Target: the Ras-associating domain of human Rap guanine nucleotide exchange factor 2.

Target sequence: PDQVLRVFKADQQSRYIMISKDTTAKEVVIQAIREFAVTATPDQYSLCEVSVTPEGVIKQRRLPDQLSKLADRIQLSGRYYLKNNME

Starting nanobody, numbered sequentially along its chain: EVQLVESGGGVVQPGGSLRLSCAASGFTFSDYSMYWYRQAAGIERELIAAIKPSGRTAYVDSVKGRFTISRDNSENTMYLQMNSLRAEDTGLYYCARGGGGDGTAGMGPEDIDSWGQGTLVTVSS

Modelled complex:
């Protein structure tokens, strides 16, 4: 079975994206841009993993475009964001 | 007159199991993607599982391996088998039908065109 990944934007809107074992971070970005109807090229965005440590510190990690096996990586306490590379 | 009626909710201990049903009527059930959502107190509904007309399934990480979505098109019924239940699984569970048929709509709440009334699942010791 596939997995559903919830992807957020900075304004906290979100979309659900179906991912399989081989889905890459770049493919998630492409689909999220389409789902949010963002006028941009995929190269302008990254999939960003955001989590909070037990000490309350926010950690952010941009995922490389070629990263696959996202289902094995997903963390229960974290969120995934469509992040503009130019911030 | 699309109708979705959930049943099977109840009170269960942590580690327990429940099976939810969603009886559908008023549309060609086999043509539609169907979803389970849940709503815990104080938060918005969240998608937990999806099943396409083809029978292909998908789950959010927090339930994968514990919950199984299925459908029986001959009975117009969707199911959710919930095993290894945890306190955080407590909430109101909704059956949902995707809008615009199988292949053209997203899976967010804004893309759902019909909701059931919900069935309450309480996991407490």
């Amino acid at each position: 079975p596939d997995q559903v990944l919830r992807v957020f934007k900075a304004d906290q809107q979100s979309r659900y994206i179906m991912i399989s074992k081989d889905t890459t971070a770049k493919e998630v970005v492409i689909q999220a841009i389409r789902e949010f109807a963002v006028t941009a090229t995929p190269d302008q965005y990254s999939l960003c993993e955001v989590s909070v440590t037990p000490e309350g510190v926010i950690k952010q990690r941009r995922l490389p475009d070629q990263l696959s096996k996202l289902a094995d990586r997903i963390q229960l306490s974290g969120r995934y964001y469509l992040k503009n590379n130019m911030e | 007159e699309v109708q979705l009626v959930e049943s099977g909710g109840g009170v269960v201990q942590p580690g327990g199991s429940l099976r939810l049903s969603c009886a559908a009527s008023g549309f060609t059930f086999s043509d539609y993607s169907m979803y389970w959502y849940r709503q815990a107190a104080g938060i918005e509904r969240e998608l937990i599982a999806a099943i396409k007309p083809s029978g292909r399934t998908a789950y959010v990480d927090s339930v994968k391996g514990r919950f199984t979505i299925s459908r029986d098109n001959s009975e117009n019924t969707m199911y959710l088998q919930m095993n290894s239940l945890r306190a955080e699984d407590t909430g109101l569970y909704y059956c949902a039908r995707g809008g615009g048929g199988d292949g053209t709509a997203g899976m967010g709440p804004e893309d759902i065109d019909s909701w059931g009334q919900g069935t309450l699942v309480t996991v407490s010791s």

All structures and outcomes here are computed predictions, with no experimental measurements behind them.

## Mutant 1

Q: How does Ala58Met+Tyr59Gln compare with the starting nanobody, our incumbent?

A: It is predicted to underperform. In the binder's CDR2, one side chain lengthens and its neighbor loses an aromatic ring. Neither design docks convincingly, so contacts cannot explain the drop. The incumbent stays.

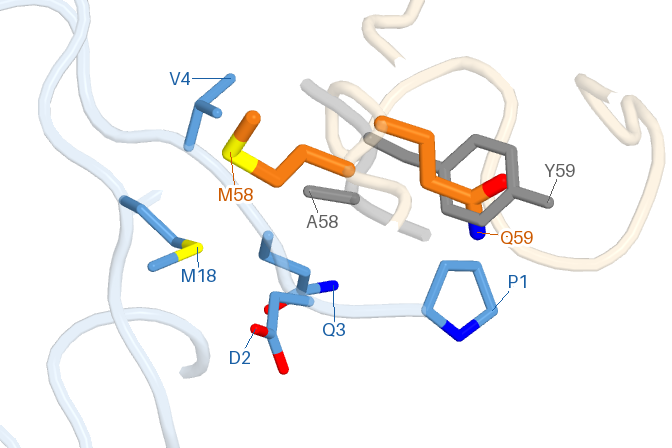
Ala58Met+Tyr59Gln, with old side chains gray, new ones orange, and target Pro1, Asp2, Gln3, Val4 and Met18 blue. Only one of the repeated predictions is pictured each time, with dashes for its possible hydrogen bonds; only those that persist from model to model count as bonds in the text.

## Mutant 2

Q: Is Arg56Ser beneficial, detrimental or neutral?

A: Detrimental, by prediction, and it is set aside. CDR2 trades a long, positive side chain for a short, polar one, but there is no reliable complex in which to interpret the loss.

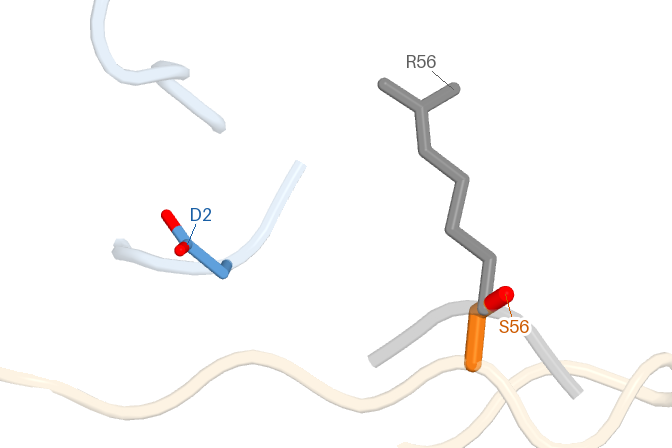
Arg56Ser with target Asp2.

## Mutant 3

Q: Is Arg56Ala+Met107Leu worth synthesizing for tighter binding?

A: No, it is expected to bind worse. It removes a CDR2 charge and puts a branched side chain in place of a flexible one in CDR3. Its placement remains uncertain, as does the cause.

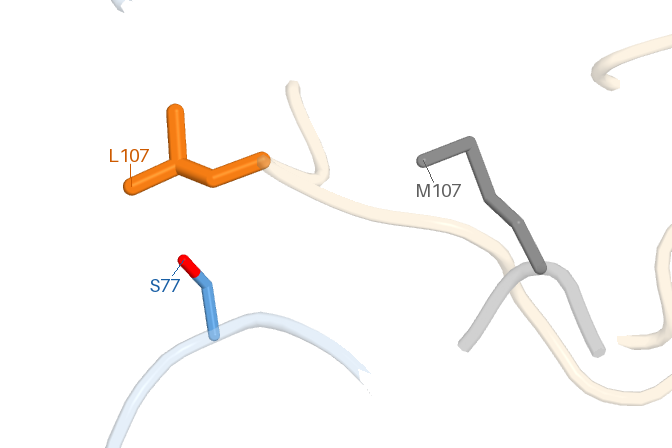
Met107Leu with target Ser77.

## Mutant 4

Q: Does Ala58Ser+Gly108Met damage binding?

A: It doesn't; predicted binding is about the same. Adding a hydroxyl in CDR2 and a hydrophobic side chain in CDR3 still gives no settled binding mode, and the starting design remains the incumbent.

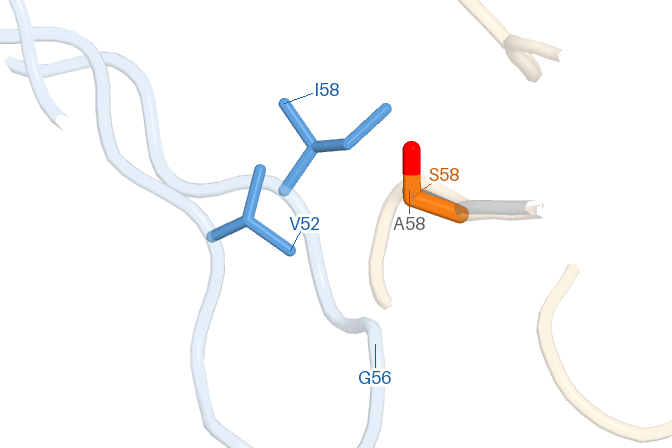
Ala58Ser with target Val52, Gly56 and Ile58.

## Mutant 5

Q: What happens to affinity when Gly108Asp is introduced?

A: Predicted affinity rises sharply, making this the incumbent. A credible complex emerges, in which CDR3's Asp108 rests against target Arg15 and hydrogen-bonds to the backbone of target Tyr16. An acid plausibly suits the positive arginine, and replacing glycine may steady the loop. The gain comes despite the nearby negative charge of target Glu35.

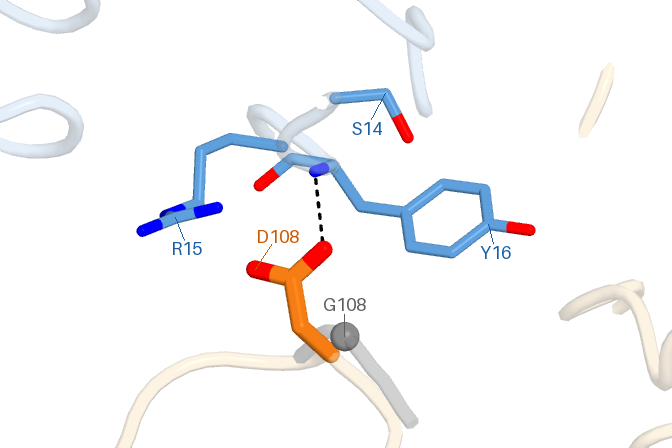
Gly108Asp with target Ser14, Arg15 and Tyr16.

## Mutant 6

Q: Is Arg56Ser+Met107Leu a downgrade from the incumbent?

A: Yes, a large predicted downgrade. In the incumbent, Arg56 forms a salt bridge with target Asp2 and touches target Met18, while binder Met107 nestles against target Val4, Tyr16, Ile17 and Met18. The mutant no longer docks reliably. Serine cannot form that bridge, and leucine may fit the hydrophobic strands less well; either could be responsible.

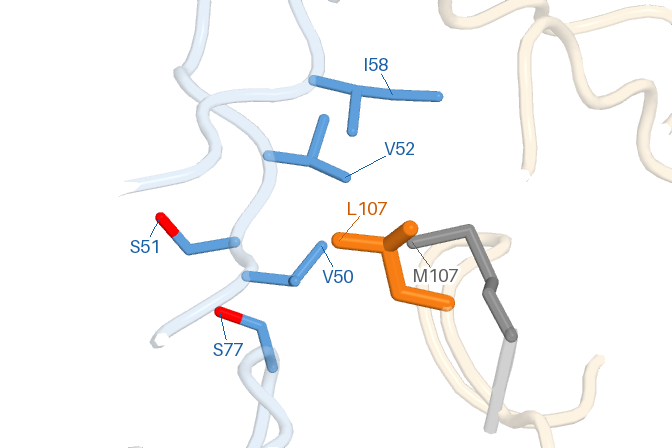
Met107Leu with target Val50, Ser51, Val52, Ile58 and Ser77.

## Mutant 7

Q: How does Met107Ala+Glu110Pro measure up to the incumbent?

A: It is predicted to fall far short, with no clear placement on the target. Alanine is probably too small to cover the patch that Met107 occupies. Proline removes the charge behind Glu110's salt bridge to target Arg15 and also constrains the CDR3 backbone. These costs cannot be separated here.

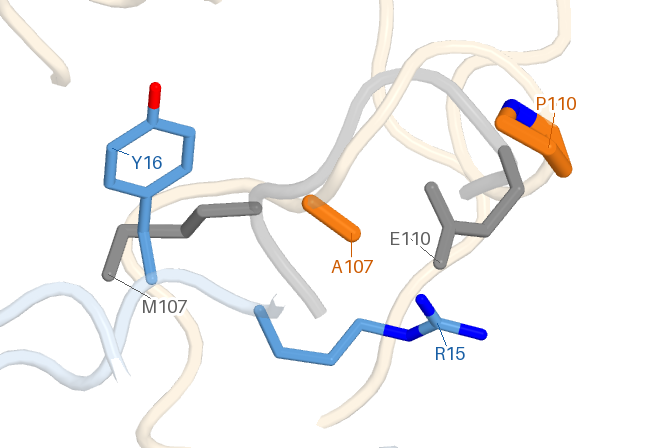
Met107Ala+Glu110Pro with target Arg15 and Tyr16.

## Mutant 8

Q: Which label fits Gly103Ser+Thr104Ile: beneficial, detrimental or neutral?

A: Beneficial, as modelled, and both CDR3 mutations are carried forward. Where Thr104 has no lasting contact, Ile104 lies against target Met18 and Gln31 and makes a backbone-to-backbone hydrogen bond with that methionine. Binder Ala105 gains contact with target Glu35, while binder Met107 loses target Val4. Position 103 has no steady contact before or after, but serine could help by shaping the loop, so the credit belongs to the pair.

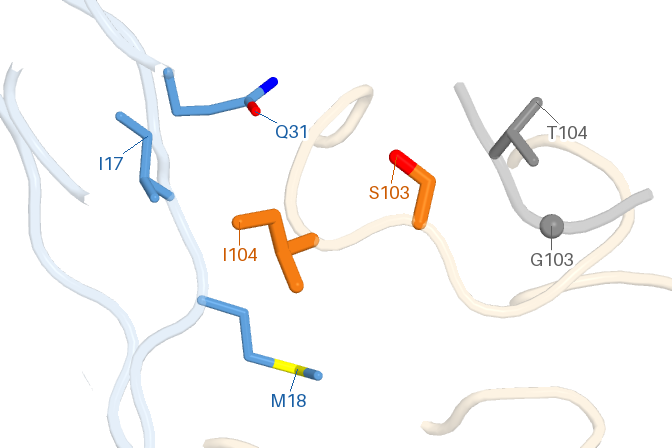
Gly103Ser+Thr104Ile with target Ile17, Met18 and Gln31.

## Mutant 9

Q: If tighter binding is the goal, is Thr57Lys+Asp108Ser worth making?

A: No, it is expected to bind far worse. Lys57 keeps CDR2's backbone hydrogen bond to target Asp2, but position 108 exchanges its contacts with target Arg15 and Tyr16 for a hydrogen bond to the backbone of target Ser14. Target Met18 loses its backbone bond to binder Ile104 and its contact with binder Lys52. New hydrogen bonds from binder Asp61 and Lys64 apparently do not compensate.

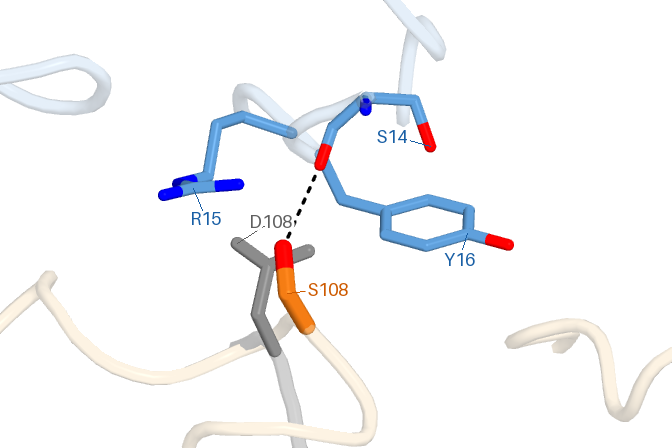
Asp108Ser with target Ser14, Arg15 and Tyr16.

## Mutant 10

Q: Does Thr57Lys+Asp108Met harm binding?

A: It does; predicted binding suffers greatly. The incumbent's Thr57 and Asp108 both hydrogen-bond to the target's backbone, whereas the mutant has no dependable binding mode. Losing the acid beside target Arg15 may matter, but Lys57, shared with the previous mutant, is also a suspect.

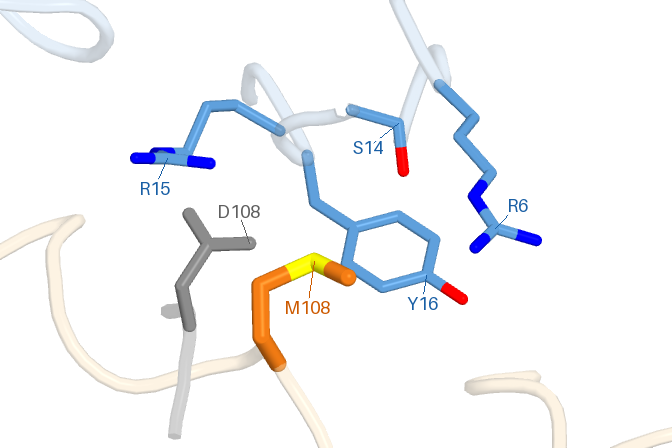
Asp108Met with target Arg6, Ser14, Arg15 and Tyr16.

## Mutant 11

Q: How does affinity respond to Ile104Ser?

A: Computed affinity probably falls, so Ile104 stays. Serine preserves the backbone hydrogen bond with target Met18 but gives up the packing against target Met18 and Gln31. This tentatively suggests that side-chain bulk adds something beyond the backbone pairing.

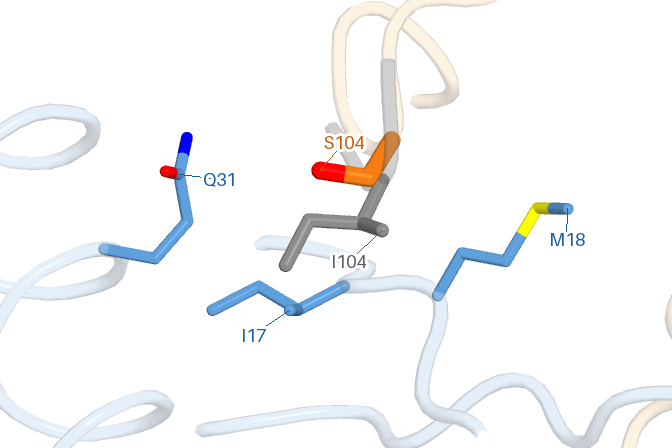
Ile104Ser with target Ile17, Met18 and Gln31.

## Mutant 12

Q: Should Ala105Leu+Met107Asn count as a downgrade?

A: Yes, a severe one in the prediction, which leaves the docking unresolved. Leucine may crowd the spot where Ala105 meets target Glu35. Asparagine is shorter and more polar than Met107, and seems a poor partner for target Tyr16, Ile17 and Met18.

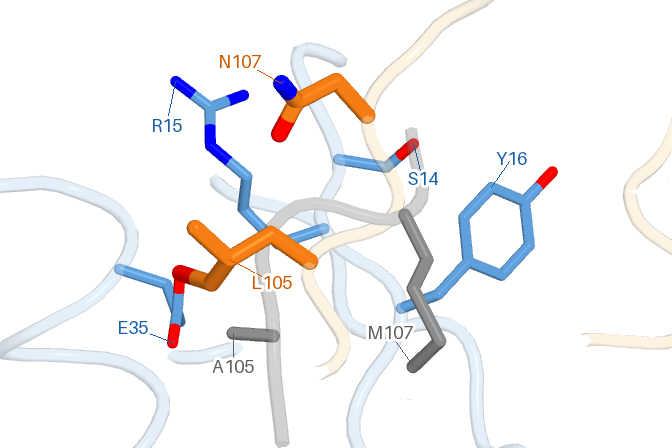
Ala105Leu+Met107Asn with target Ser14, Arg15, Tyr16 and Glu35.

## Mutant 13

Q: How does Phe29Ile+Pro109Glu fare against the incumbent?

A: It is predicted to outperform the incumbent, and replaces it. Neither position 29 in CDR1 nor 109 in CDR3 steadily touches the target, before or after, and binder Asp61 loses its contact with target Leu76. The contacts do not explain this gain.

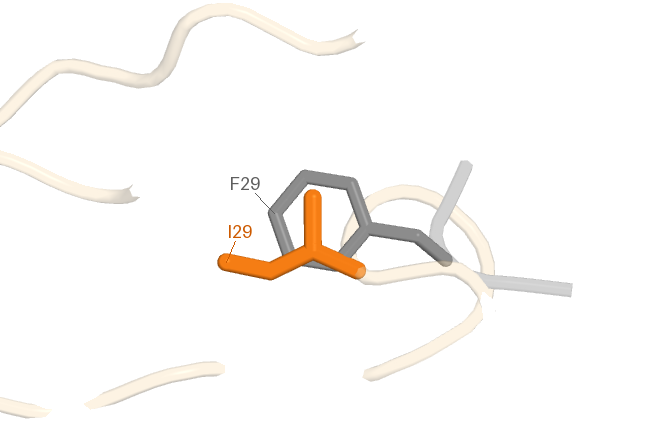
Phe29Ile, with no target residue near enough to draw.

## Mutant 14

Q: Would you call Ile104Thr+Glu109Pro beneficial, detrimental or neutral?

A: Neutral, as computed, so the incumbent stands. Thr104 loses target Gln31 but keeps both the backbone bond and the packing with target Met18, perhaps because it is branched like isoleucine. Position 109 still makes no steady contact, while binder Arg56 and Asp61 pick up target Met18 and Leu76, respectively. Neither Ile104 nor Glu109 appears essential, although the two reversions could offset each other.

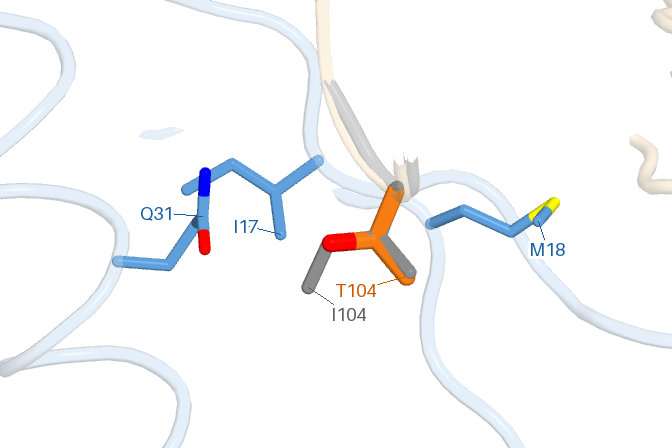
Ile104Thr with target Ile17, Met18 and Gln31.

## Mutant 15

Q: Does Ala105Tyr+Met107Val merit synthesis as a tighter binder?

A: No, its predicted binding is much weaker, and no trustworthy complex forms. Tyrosine may be too bulky for Ala105's place against target Glu35, and valine may lack Met107's reach across target Tyr16, Ile17 and Met18.

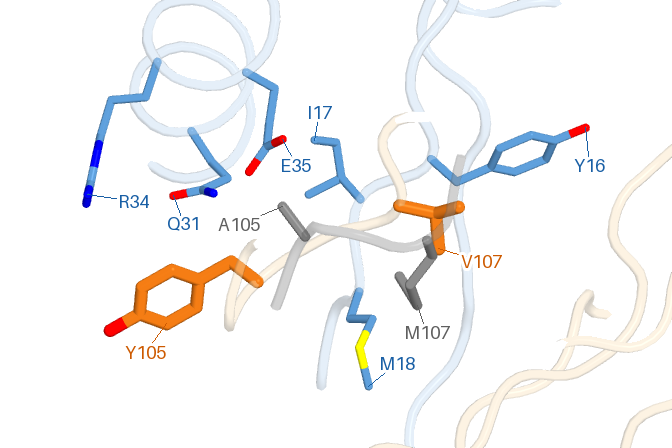
Ala105Tyr+Met107Val with target Tyr16, Ile17, Met18, Gln31, Arg34 and Glu35.

## Mutant 16

Q: Does Asp108Ser on its own damage binding?

A: It doesn't; modelled binding is stable, and the incumbent keeps Asp108. Serine retains the contact with target Arg15 and the hydrogen bond to target Tyr16's backbone, while avoiding the like charge of target Glu35. Binder Tyr37 also gains contact with that tyrosine. A small polar residue therefore seems sufficient at 108. This shifts suspicion toward Thr57Lys in mutant 9, although the background sequence differs.

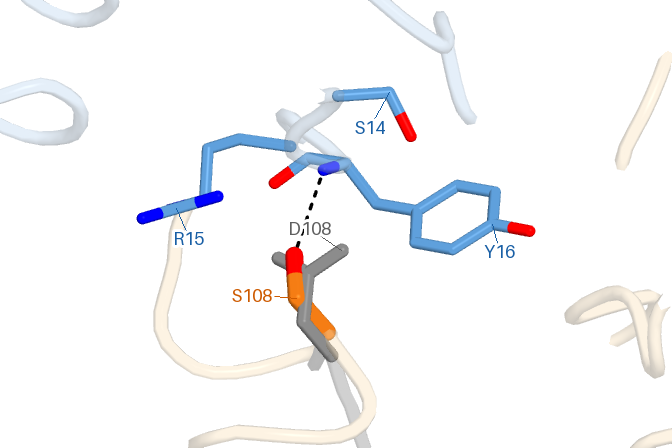
Asp108Ser with target Ser14, Arg15 and Tyr16.

## Mutant 17

Q: What does Thr57Phe+Glu110Trp do to affinity?

A: Predicted affinity falls. Phe57 keeps the backbone bond to target Asp2 and adds contact with target Pro1. Trp110 leans on target Arg15 but cannot reproduce Glu110's salt bridge. The lost charge pair may outweigh the added packing, though neither mutation is tested alone.

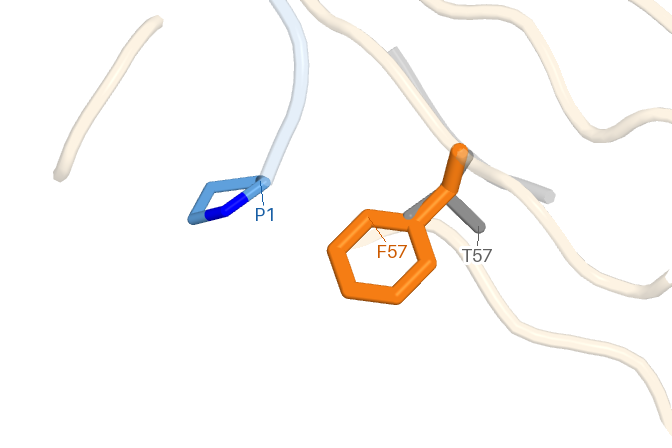
Thr57Phe with target Pro1.

## Mutant 18

Q: Is Ser103Val+Asp108Phe a step down from the incumbent?

A: Yes, a steep one by prediction, and its position on the target becomes uncertain. The incumbent's Ser103 only grazes target Met18, though valine could alter the loop. Phenylalanine may be too large and nonpolar for Asp108's site by target Arg15 and the Tyr16 backbone.

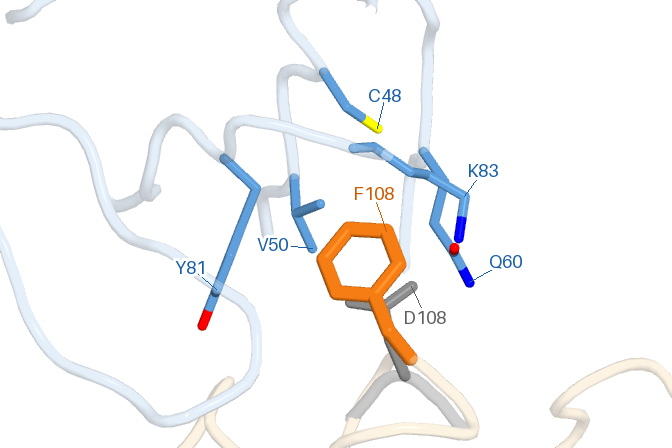
Asp108Phe with target Cys48, Val50, Gln60, Tyr81 and Lys83.

## Mutant 19

Q: How does Asp108Trp+Glu110Tyr compare with the incumbent?

A: It is predicted to underperform by a wide margin, without a convincing docked structure. Both acids that meet target Arg15 become bulky aromatics, which removes the salt bridge and may obstruct the hydrogen bond to target Tyr16.

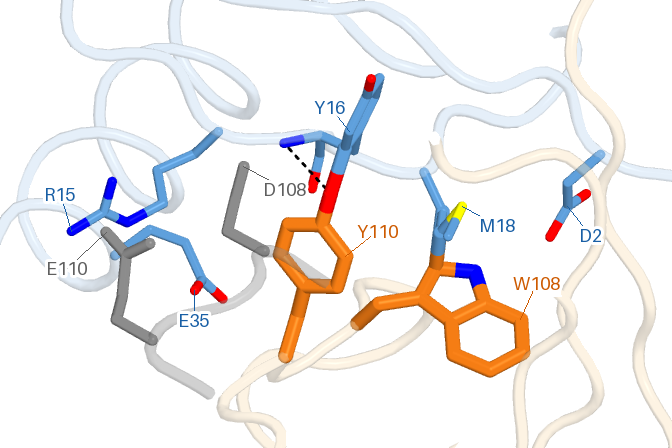
Asp108Trp+Glu110Tyr with target Asp2, Arg15, Tyr16, Met18 and Glu35.

## What this target wants

The best design overall is mutant 13, which carries Phe29Ile+Gly103Ser+Thr104Ile+Gly108Asp+Pro109Glu. It is predicted to bind far better than the start, with moderate confidence in its interface.

Final sequence: EVQLVESGGGVVQPGGSLRLSCAASGFTISDYSMYWYRQAAGIERELIAAIKPSGRTAYVDSVKGRFTISRDNSENTMYLQMNSLRAEDTGLYYCARGGGGDSIAGMDEEDIDSWGQGTLVTVSS

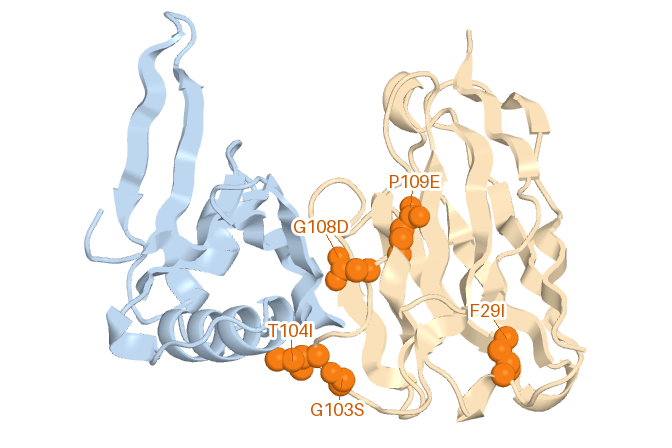
The final complex, with the target pale blue, the binder pale orange and side chains that differ from the start as orange spheres.

The predictions favor a binder that grips two stretches of target strand. Along the first, binder Thr57 and Tyr59 pair with the backbone at target Asp2, and Tyr59 also at target Val4, with binder Ala58 packed between them. Binder Arg56 and framework Glu44 form salt bridges with target Asp2 and Arg6, respectively, and framework Leu47 covers target Val4 and Tyr16.

Along the second, target Arg15 to Met18, the clearest preference is for a small hydrogen-bonding residue at binder position 108, either aspartate or serine. More tentatively, binder 104 suits a branched side chain against target Met18. The predictions also favor keeping the binder's small Ala105, flexible hydrophobic Met107 and acidic Glu110, though that evidence comes from paired mutations.

With the same caution, they argue against bulky residues at binder positions 105 and 108, shorter or branched ones at 107, proline or aromatics at 110, lysine at 57, and removing Arg56.